# Minibinder design review: eIF3 subunit K

The target is eukaryotic translation initiation factor 3 subunit K from Neurospora crassa.

Target sequence: MNGEDPQERPDFIRAIINGLERYNPEAAGTLEAYLTQQCEEKFCDCNANRALLKLYQLNPDRIKDEVITNILVKAMTQFPSPQFDLALHLLSPSQSNPGPNSSSELTEAVSKLRALNAQLEGAEYARFWATLDSDDLYADLTTDIAGFEDMIRVRIAQLVGQSYREIQFPVLESWLGLNNSEATTQFITETCGWKVEGDVVQIPKNADNEARKAEIREDVNVDMFARVIKRSWEESA

Starting binder: SDRALLYAAAAKLFAKAYAGGTPEERRQRRAEERAELERVVRENGIEDEELIQSVLKYFSPDQ

The predicted pose of the binder on its target:
């Protein structure tokens, strides 16, 4: 249940989403407050947030666009779980697509968030960081989500740890979106608990990564390493 | 019931605590709404301490 049922949902929130109060328009304010708590305290309750989107479907006069985009950003941090797509499907066509009854500001925001999420789901992590830095709108959309980048980094690291026994340091640095080898080493050793041995990061054996060590070394090509090394050298100067 | 009354009060005060503002302003409002929730507990004679704490913890300035 990735992101659907957090370990500690307030009982008064649980009472709303599991009972008839989930249809009460006045519950929208409480669920919006709960979303703000999630954004400040770096957790995600995707089930509660979808309940809020369903209330918006029933009560269009209560819709707040910034709540919609914050729900989508929170859901994105739960990749590879399909939470972003589940939330997206609860939006009306006018919220998702340009048209005569659509807000161009909201539809543009939704379109940009869909692009970011697609890059995460496709494991295009270096491209994700480049896209995130490419437009001030992304900064505006993520400004309320405390620790957004670090949550994405932790999720990437979890997926890497499930798939690899070792990975080239420059590759992992680019996937984590850290442009500083000292910061990358600190994240790898302190947050992940992995070892750095020269240009290779050693990942402890676990049930998920036992058979996959050799795959990453064969999937990484010389051109990719050359570009990563050259970019790091030029940027650090 | 005490549970239903307390949950309804908590939901309303929680919404007020997070209604706009900066994170610091919301932290201050959580403290204010915690005091109001404690008043509701007293005025309605709610005595189930486990129930009371299960709600009050979400109004801590430290959250």
């Amino acid at each position: 249940m990735n992101g659907e049922d957090p370990q500690e949902r307030p009982d008064f929130i649980r009472a709303i989403i599991n009972g008839l109060e989930r249809y009460n328009p006045e519950a929208a304010g409480t669920l919006e407050a709960y979303l703000t708590q999630q954004c400040e305290e770096k957790f995600c309750d995707c089930n509660a947030n979808r309940a809020l989107l369903k209330l918006y479907q029933l009560n269009p006069d209560r819709i707040k666009d910034e709540v919609i985009t914050n729900i989508l950003v929170k859901a994105m941090t739960q990749f590879p779980s399909p939470q972003f797509d589940l939330a997206l499907h609860l939006l009306s066509p006018s919220q998702s697509n340009p048209g005569p009854n659509s807000s161009s500001e909201l539809t543009e925001a939704v379109s940009k968030l869909r692009a970011l999420n697609a890059q995460l789901e496709g494991a295009e992590y270096a491209r994700f960081w480049a896209t995130l830095d490419s437009d001030d709108l992304y900064a505006d959309l993520t400004t309320d989500i405390a620790g957004f980048e670090d949550m994405i980094r932790v999720r990437i690291a979890q997926l890497v740890g499930q798939s690899y026994r070792e990975i080239q340091f420059p590759v992992l640095e680019s996937w984590l979106g850290l442009n500083n080898s000292e910061a990358t080493t600190q994240f790898i050793t302190e947050t992940c608990g992995w070892k750095v041995e020269g240009d290779v990061v050693q990942i402890p054996k676990n049930a998920d990564n036992e058979a996959r060590k050799a795959e990453i070394r064969e999937d990484v090509n010389v051109d990719m390493f050359a570009r990563v090394i050259k970019r790091s050298w030029e940027e650090s100067a | 019931s005490d549970r239903a009354l307390l949950y309804a009060a908590a939901a309303k005060l929680f919404a007020k605590a997070y209604a706009g503002g900066t994170p610091e302003e919301r932290r201050q409002r959580r403290a204010e709404e915690r005091a109001e929730l404690e008043r509701v507990v007293r005025e309605n004679g709610i005595e189930d301490e486990e129930l009371i704490q299960s709600v009050l913890k979400y109004f801590s300035p430290d959250q």

All structures and outcomes here are predicted rather than measured, and real binding may differ.

## Step 1: Y7->R/Y18->Q

The predicted outcome of Y7->R/Y18->Q is a large loss of target engagement. In the starting baseline, binder Y7 rests on target D11, F12 and A15, and binder Y18 on target A33, T36 and Q37. The variant cannot be placed reliably. Losing aromatic surface may be responsible, but the edits cannot be judged separately.

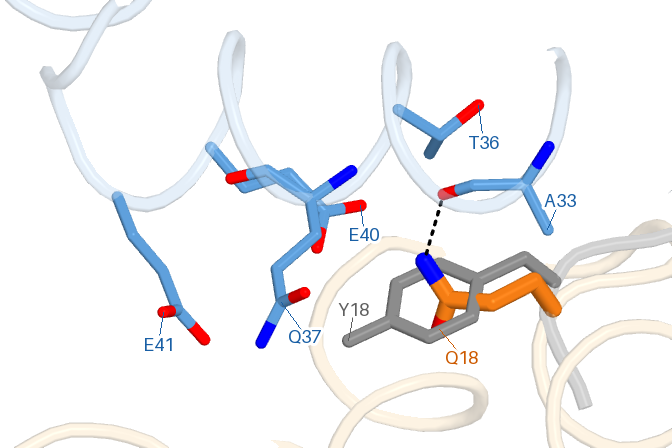
Y18->Q, with the old side chain gray, the new one orange, and target A33, T36, Q37, E40 and E41 blue. Throughout, dashed lines are the polar contacts of just the one model drawn; the discussion ignores those that don't recur across predictions.

## Step 2: F14->I/P23->K

The F14->I/P23->K variant shows far poorer predicted binding and is dropped. Binder F14 nestles among target F12, A33, Y34 and Q37, while binder P23 only grazes target E40. No dependable complex emerges afterward, perhaps because branched isoleucine cannot fill the ring's place.

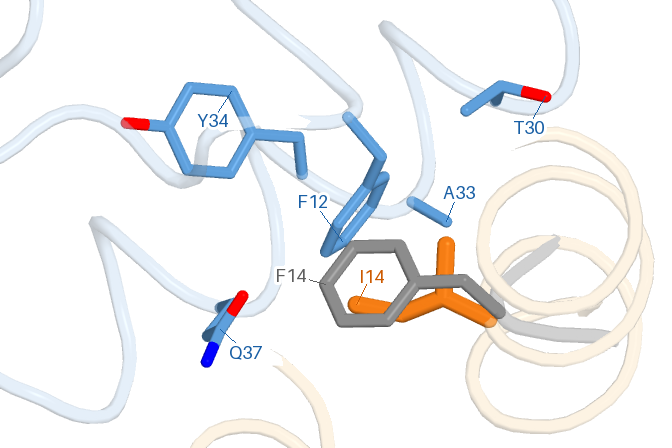
F14->I beside target F12, T30, A33, Y34 and Q37.

## Step 3: Y7->K/Y58->W

The Y7->K/Y58->W variant is expected to bind about equally, so the baseline stands. Binder K7 only skims the patch tyrosine covered. Binder W58 gives up a hydrogen bond to target E8 but spreads onto target R9 and Q37, adding a backbone hydrogen bond with the latter. Gains and losses may cancel.

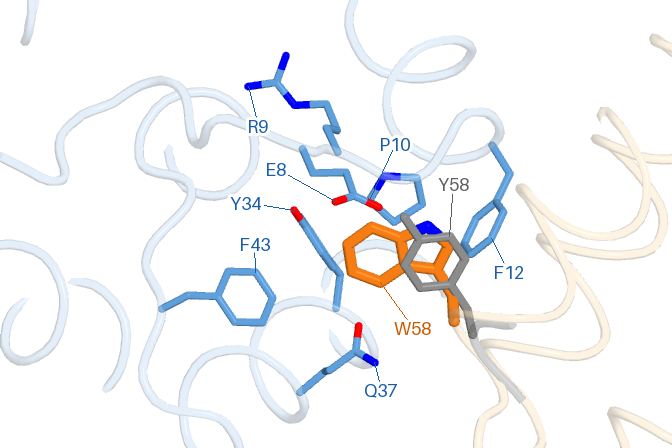
Y58->W among target E8, R9, P10, F12 and Q37.

## Step 4: Y7->N/Y58->H

Once Y7->N/Y58->H is introduced, the modelled interaction strengthens, and this becomes the baseline. Binder N7 leaves target A15 but hydrogen-bonds to target D11 and the backbone of F12. Binder H58 stays against target P10 and moves its hydrogen bond from target E8 to Q37. Binder R3 gains a salt bridge to target D11, though near the similarly charged target R14. Shorter polar side chains may suit these partners, but neither edit is isolated.

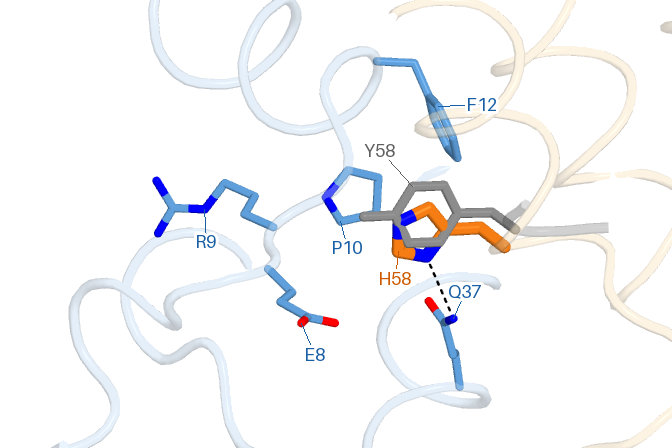
Y58->H with target E8, R9, P10, F12 and Q37.

## Step 5: S60->R/Q63->N

S60->R/Q63->N is neutral for predicted binding and is not kept. Binder loop position 60 has no lasting target contact either way, and N63 loses glutamine's contact with target E41. The salt bridge from binder K57 to target E8 also disappears, suggesting it is dispensable.

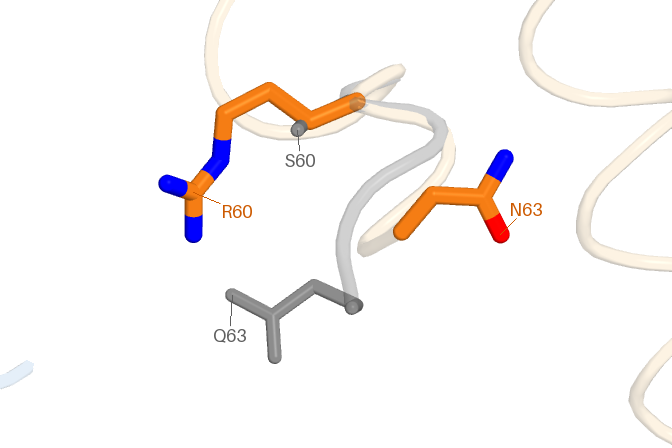
Q63->N and S60->R, with the old binder overlaid on the new pose.

## Step 6: V55->T/Q63->N

The computed outcome of V55->T/Q63->N is improved engagement, and both edits join the baseline. Binder T55, similar to valine in shape, still leans on target F12. Binder N63 adds a hydrogen bond to target E41, which glutamine simply lay against. That bond may help, but it is absent with the same edit in step 5, so credit is uncertain.

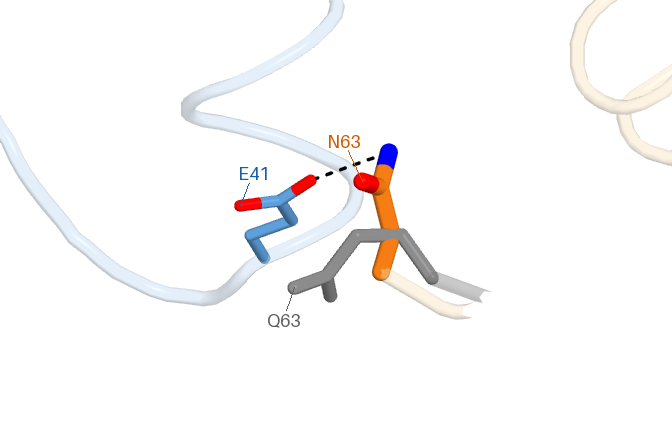
Q63->N next to target E41.

## Step 7: P23->K/R29->N

The P23->K/R29->N variant shows slightly better predicted binding and becomes the baseline. Binder K23, like proline, only brushes target E40, and neither residue at binder position 29 engages the target steadily. Binder F59 now reaches target F12, but the edited residues' own contacts do not explain the gain.

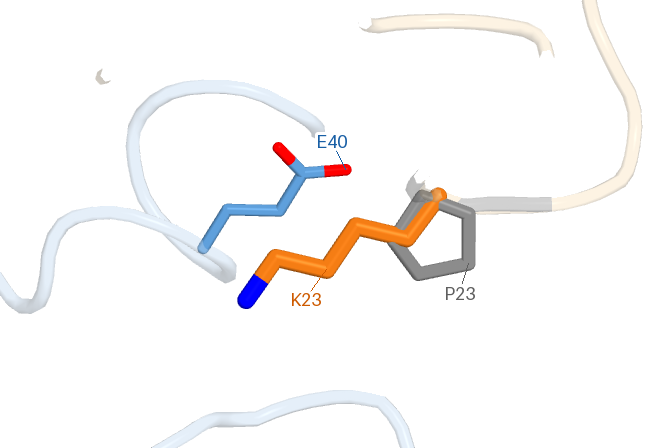
P23->K near target E40.

## Step 8: H58->Q/N63->Q

The H58->Q/N63->Q variant is predicted to bind about equally and is set aside. Binder Q58 preserves histidine's contact with target P10 and hydrogen bond to Q37, suggesting an amide can do the same job. It also meets target F12 as binder F59 loses that contact. Binder Q63 sits more firmly against target E41.

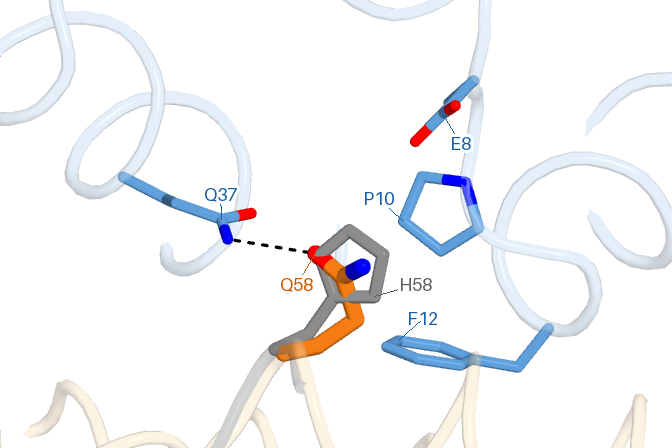
H58->Q with target E8, P10, F12 and Q37.

## Step 9: N7->E/A11->S

Once N7->E/A11->S is introduced, the modelled interaction weakens slightly, so the baseline holds. Binder E7 loses asparagine's hydrogen bonds to target D11 and F12 and brings negative charge toward that aspartate. Binder S11 keeps alanine's backbone hydrogen bond to target T30 and adds another, possibly softening the loss.

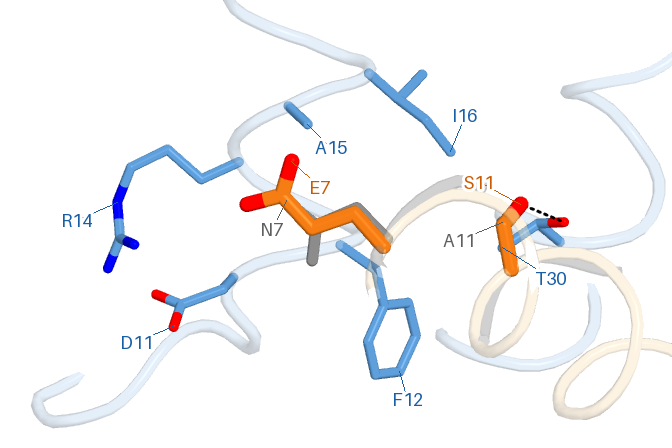
N7->E and A11->S with target D11, F12, R14, A15, I16 and T30.

## Step 10: A10->F/H58->I

A10->F/H58->I is strongly unfavorable for predicted binding and is discarded. Nonpolar binder I58 loses histidine's hydrogen bond to target Q37 and its contact with P10. Binder F10 meets target F12, as alanine did, while binder N7 loses its bond to target D11. Crowding at 10, lost polarity at 58, or both could be responsible.

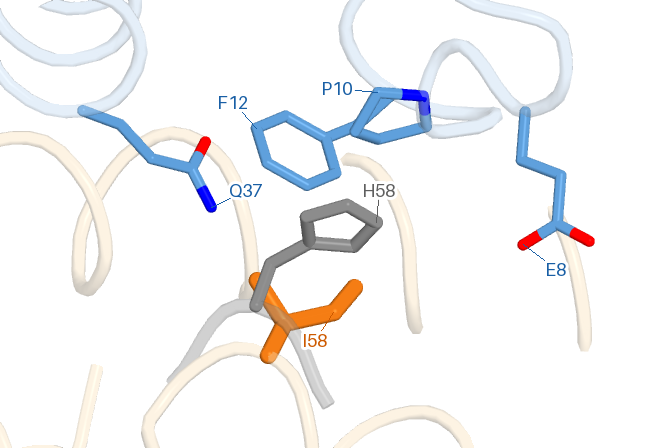
H58->I beside target E8, P10, F12 and Q37.

## Step 11: Y18->I/K23->A

The expected outcome of Y18->I/K23->A is a large loss of engagement, and neither edit is kept. Binder I18 retains target A33 and T36 but no longer reaches Q37, and binder A23 loses a marginal contact with target E40. Binder R26 also releases target T36 and E40, so the tyrosine may both cover Q37 and support that arginine.

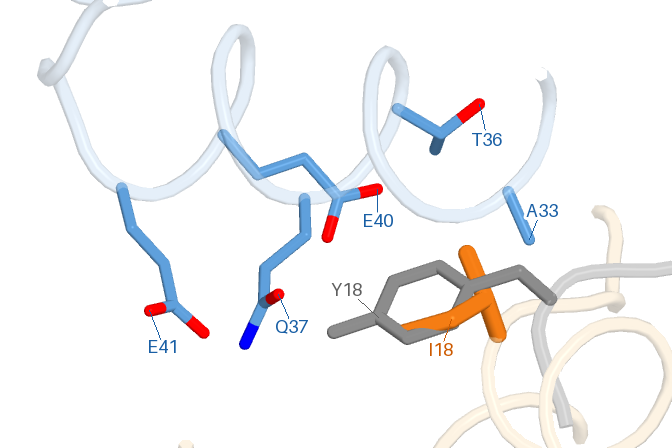
Y18->I facing target A33, T36, Q37, E40 and E41.

## Step 12: A10->W/T55->L

The A10->W/T55->L variant shows far poorer computed binding, leaving the baseline in place. Binder A10 and T55 both lie against target F12, and with both enlarged, no trustworthy binding arrangement is found. Together with step 10, this suggests little spare room around that ring.

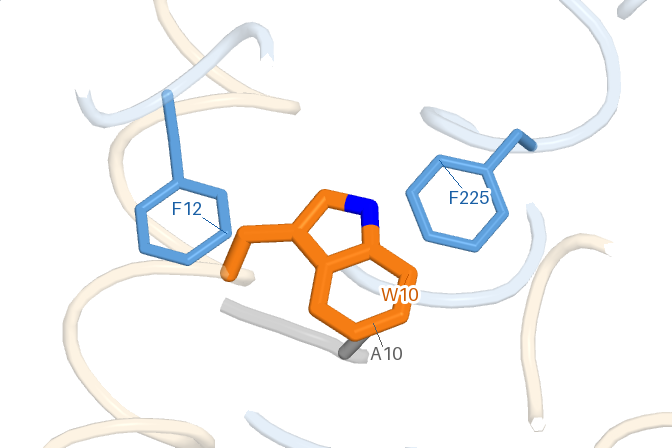
A10->W with target F12 and F225, the old binder overlaid on the new pose.

## Step 13: N7->K/F14->Y

The N7->K/F14->Y variant is predicted to bind far worse and is dropped. Binder K7 trades asparagine's hydrogen bonds for a salt bridge to target D11, which binder R3 loses. Binder Y14 keeps phenylalanine's contacts and hydrogen-bonds to target Q37. These contacts hardly explain so large a loss, though burying a hydroxyl could be costly.

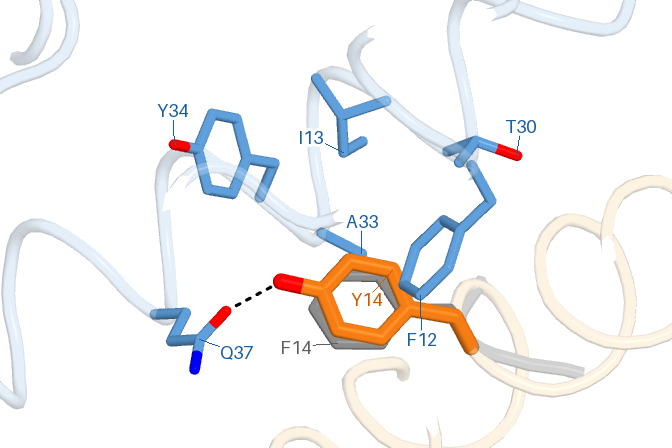
F14->Y among target F12, I13, T30, A33, Y34 and Q37.

## Step 14: K23->P/S60->K

Once K23->P/S60->K is introduced, the modelled interaction persists essentially unaltered, and the baseline stays. Binder position 23 loses its faint contact with target E40, while position 60 remains unengaged. Binder R30 loses its salt bridge to target E40 without evident cost.

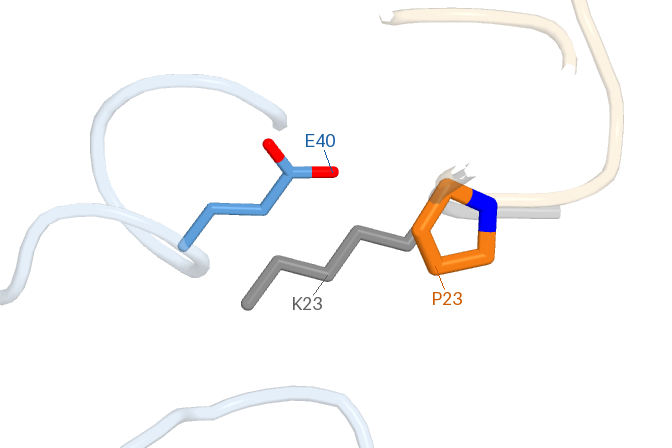
K23->P near target E40.

## Step 15: N7->Y/S60->N

N7->Y/S60->N is neutral for predicted binding and is not adopted. Binder Y7 again covers target D11, F12 and A15, apparently making up for asparagine's hydrogen bonds, while binder position 60 still finds no steady partner. This hints that H58 mattered more in step 4.

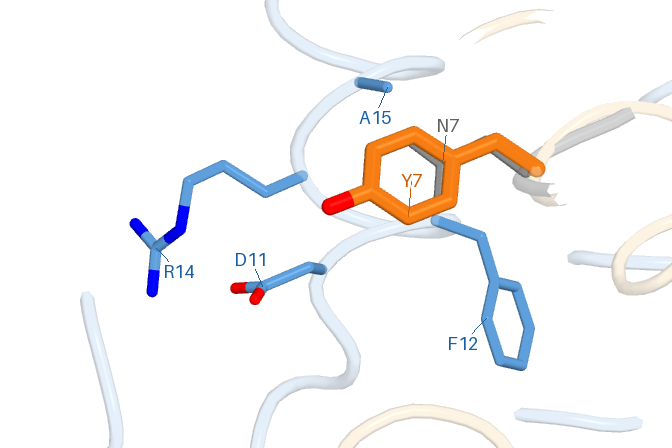
N7->Y with target D11, F12, R14 and A15.

## What the predictions favor

The best design is the step 7 baseline, carrying Y7->N/P23->K/R29->N/V55->T/Y58->H/Q63->N. Its interface is confidently modelled, and it is predicted to bind far better than the start.

Final binder: SDRALLNAAAAKLFAKAYAGGTKEERRQNRAEERAELERVVRENGIEDEELIQSTLKHFSPDN

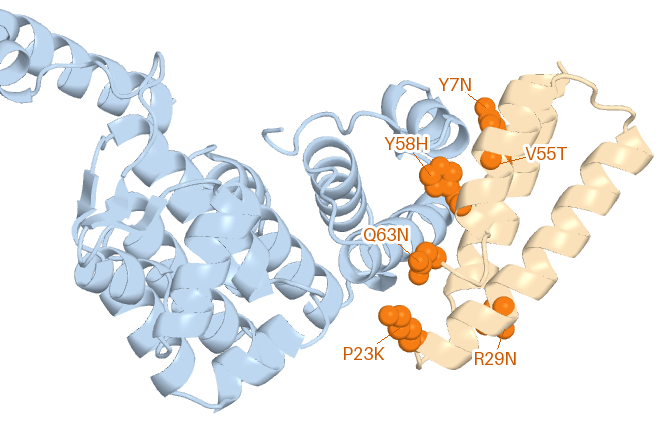
The final complex, with the target pale blue, the binder pale orange, and side chains that differ from the start as orange spheres.

Because edits come in pairs, preferences at single positions are inferences. The predictions favor a binder that closely surrounds target F12 and engages target Q37. On the binder, that means phenylalanine at 14, tyrosine at 18, compact residues at 10 and 55, and a hydrogen-bonding histidine or glutamine at 58. Binder position 7 accepts asparagine or tyrosine, and R26 is worth keeping opposite target E40. Binder position 60 tolerates varied polar residues.

The predictions argue against bulk at binder position 10, isoleucine at 14, 18 or 58, tyrosine at 14 and, more mildly, an acidic side chain facing target D11.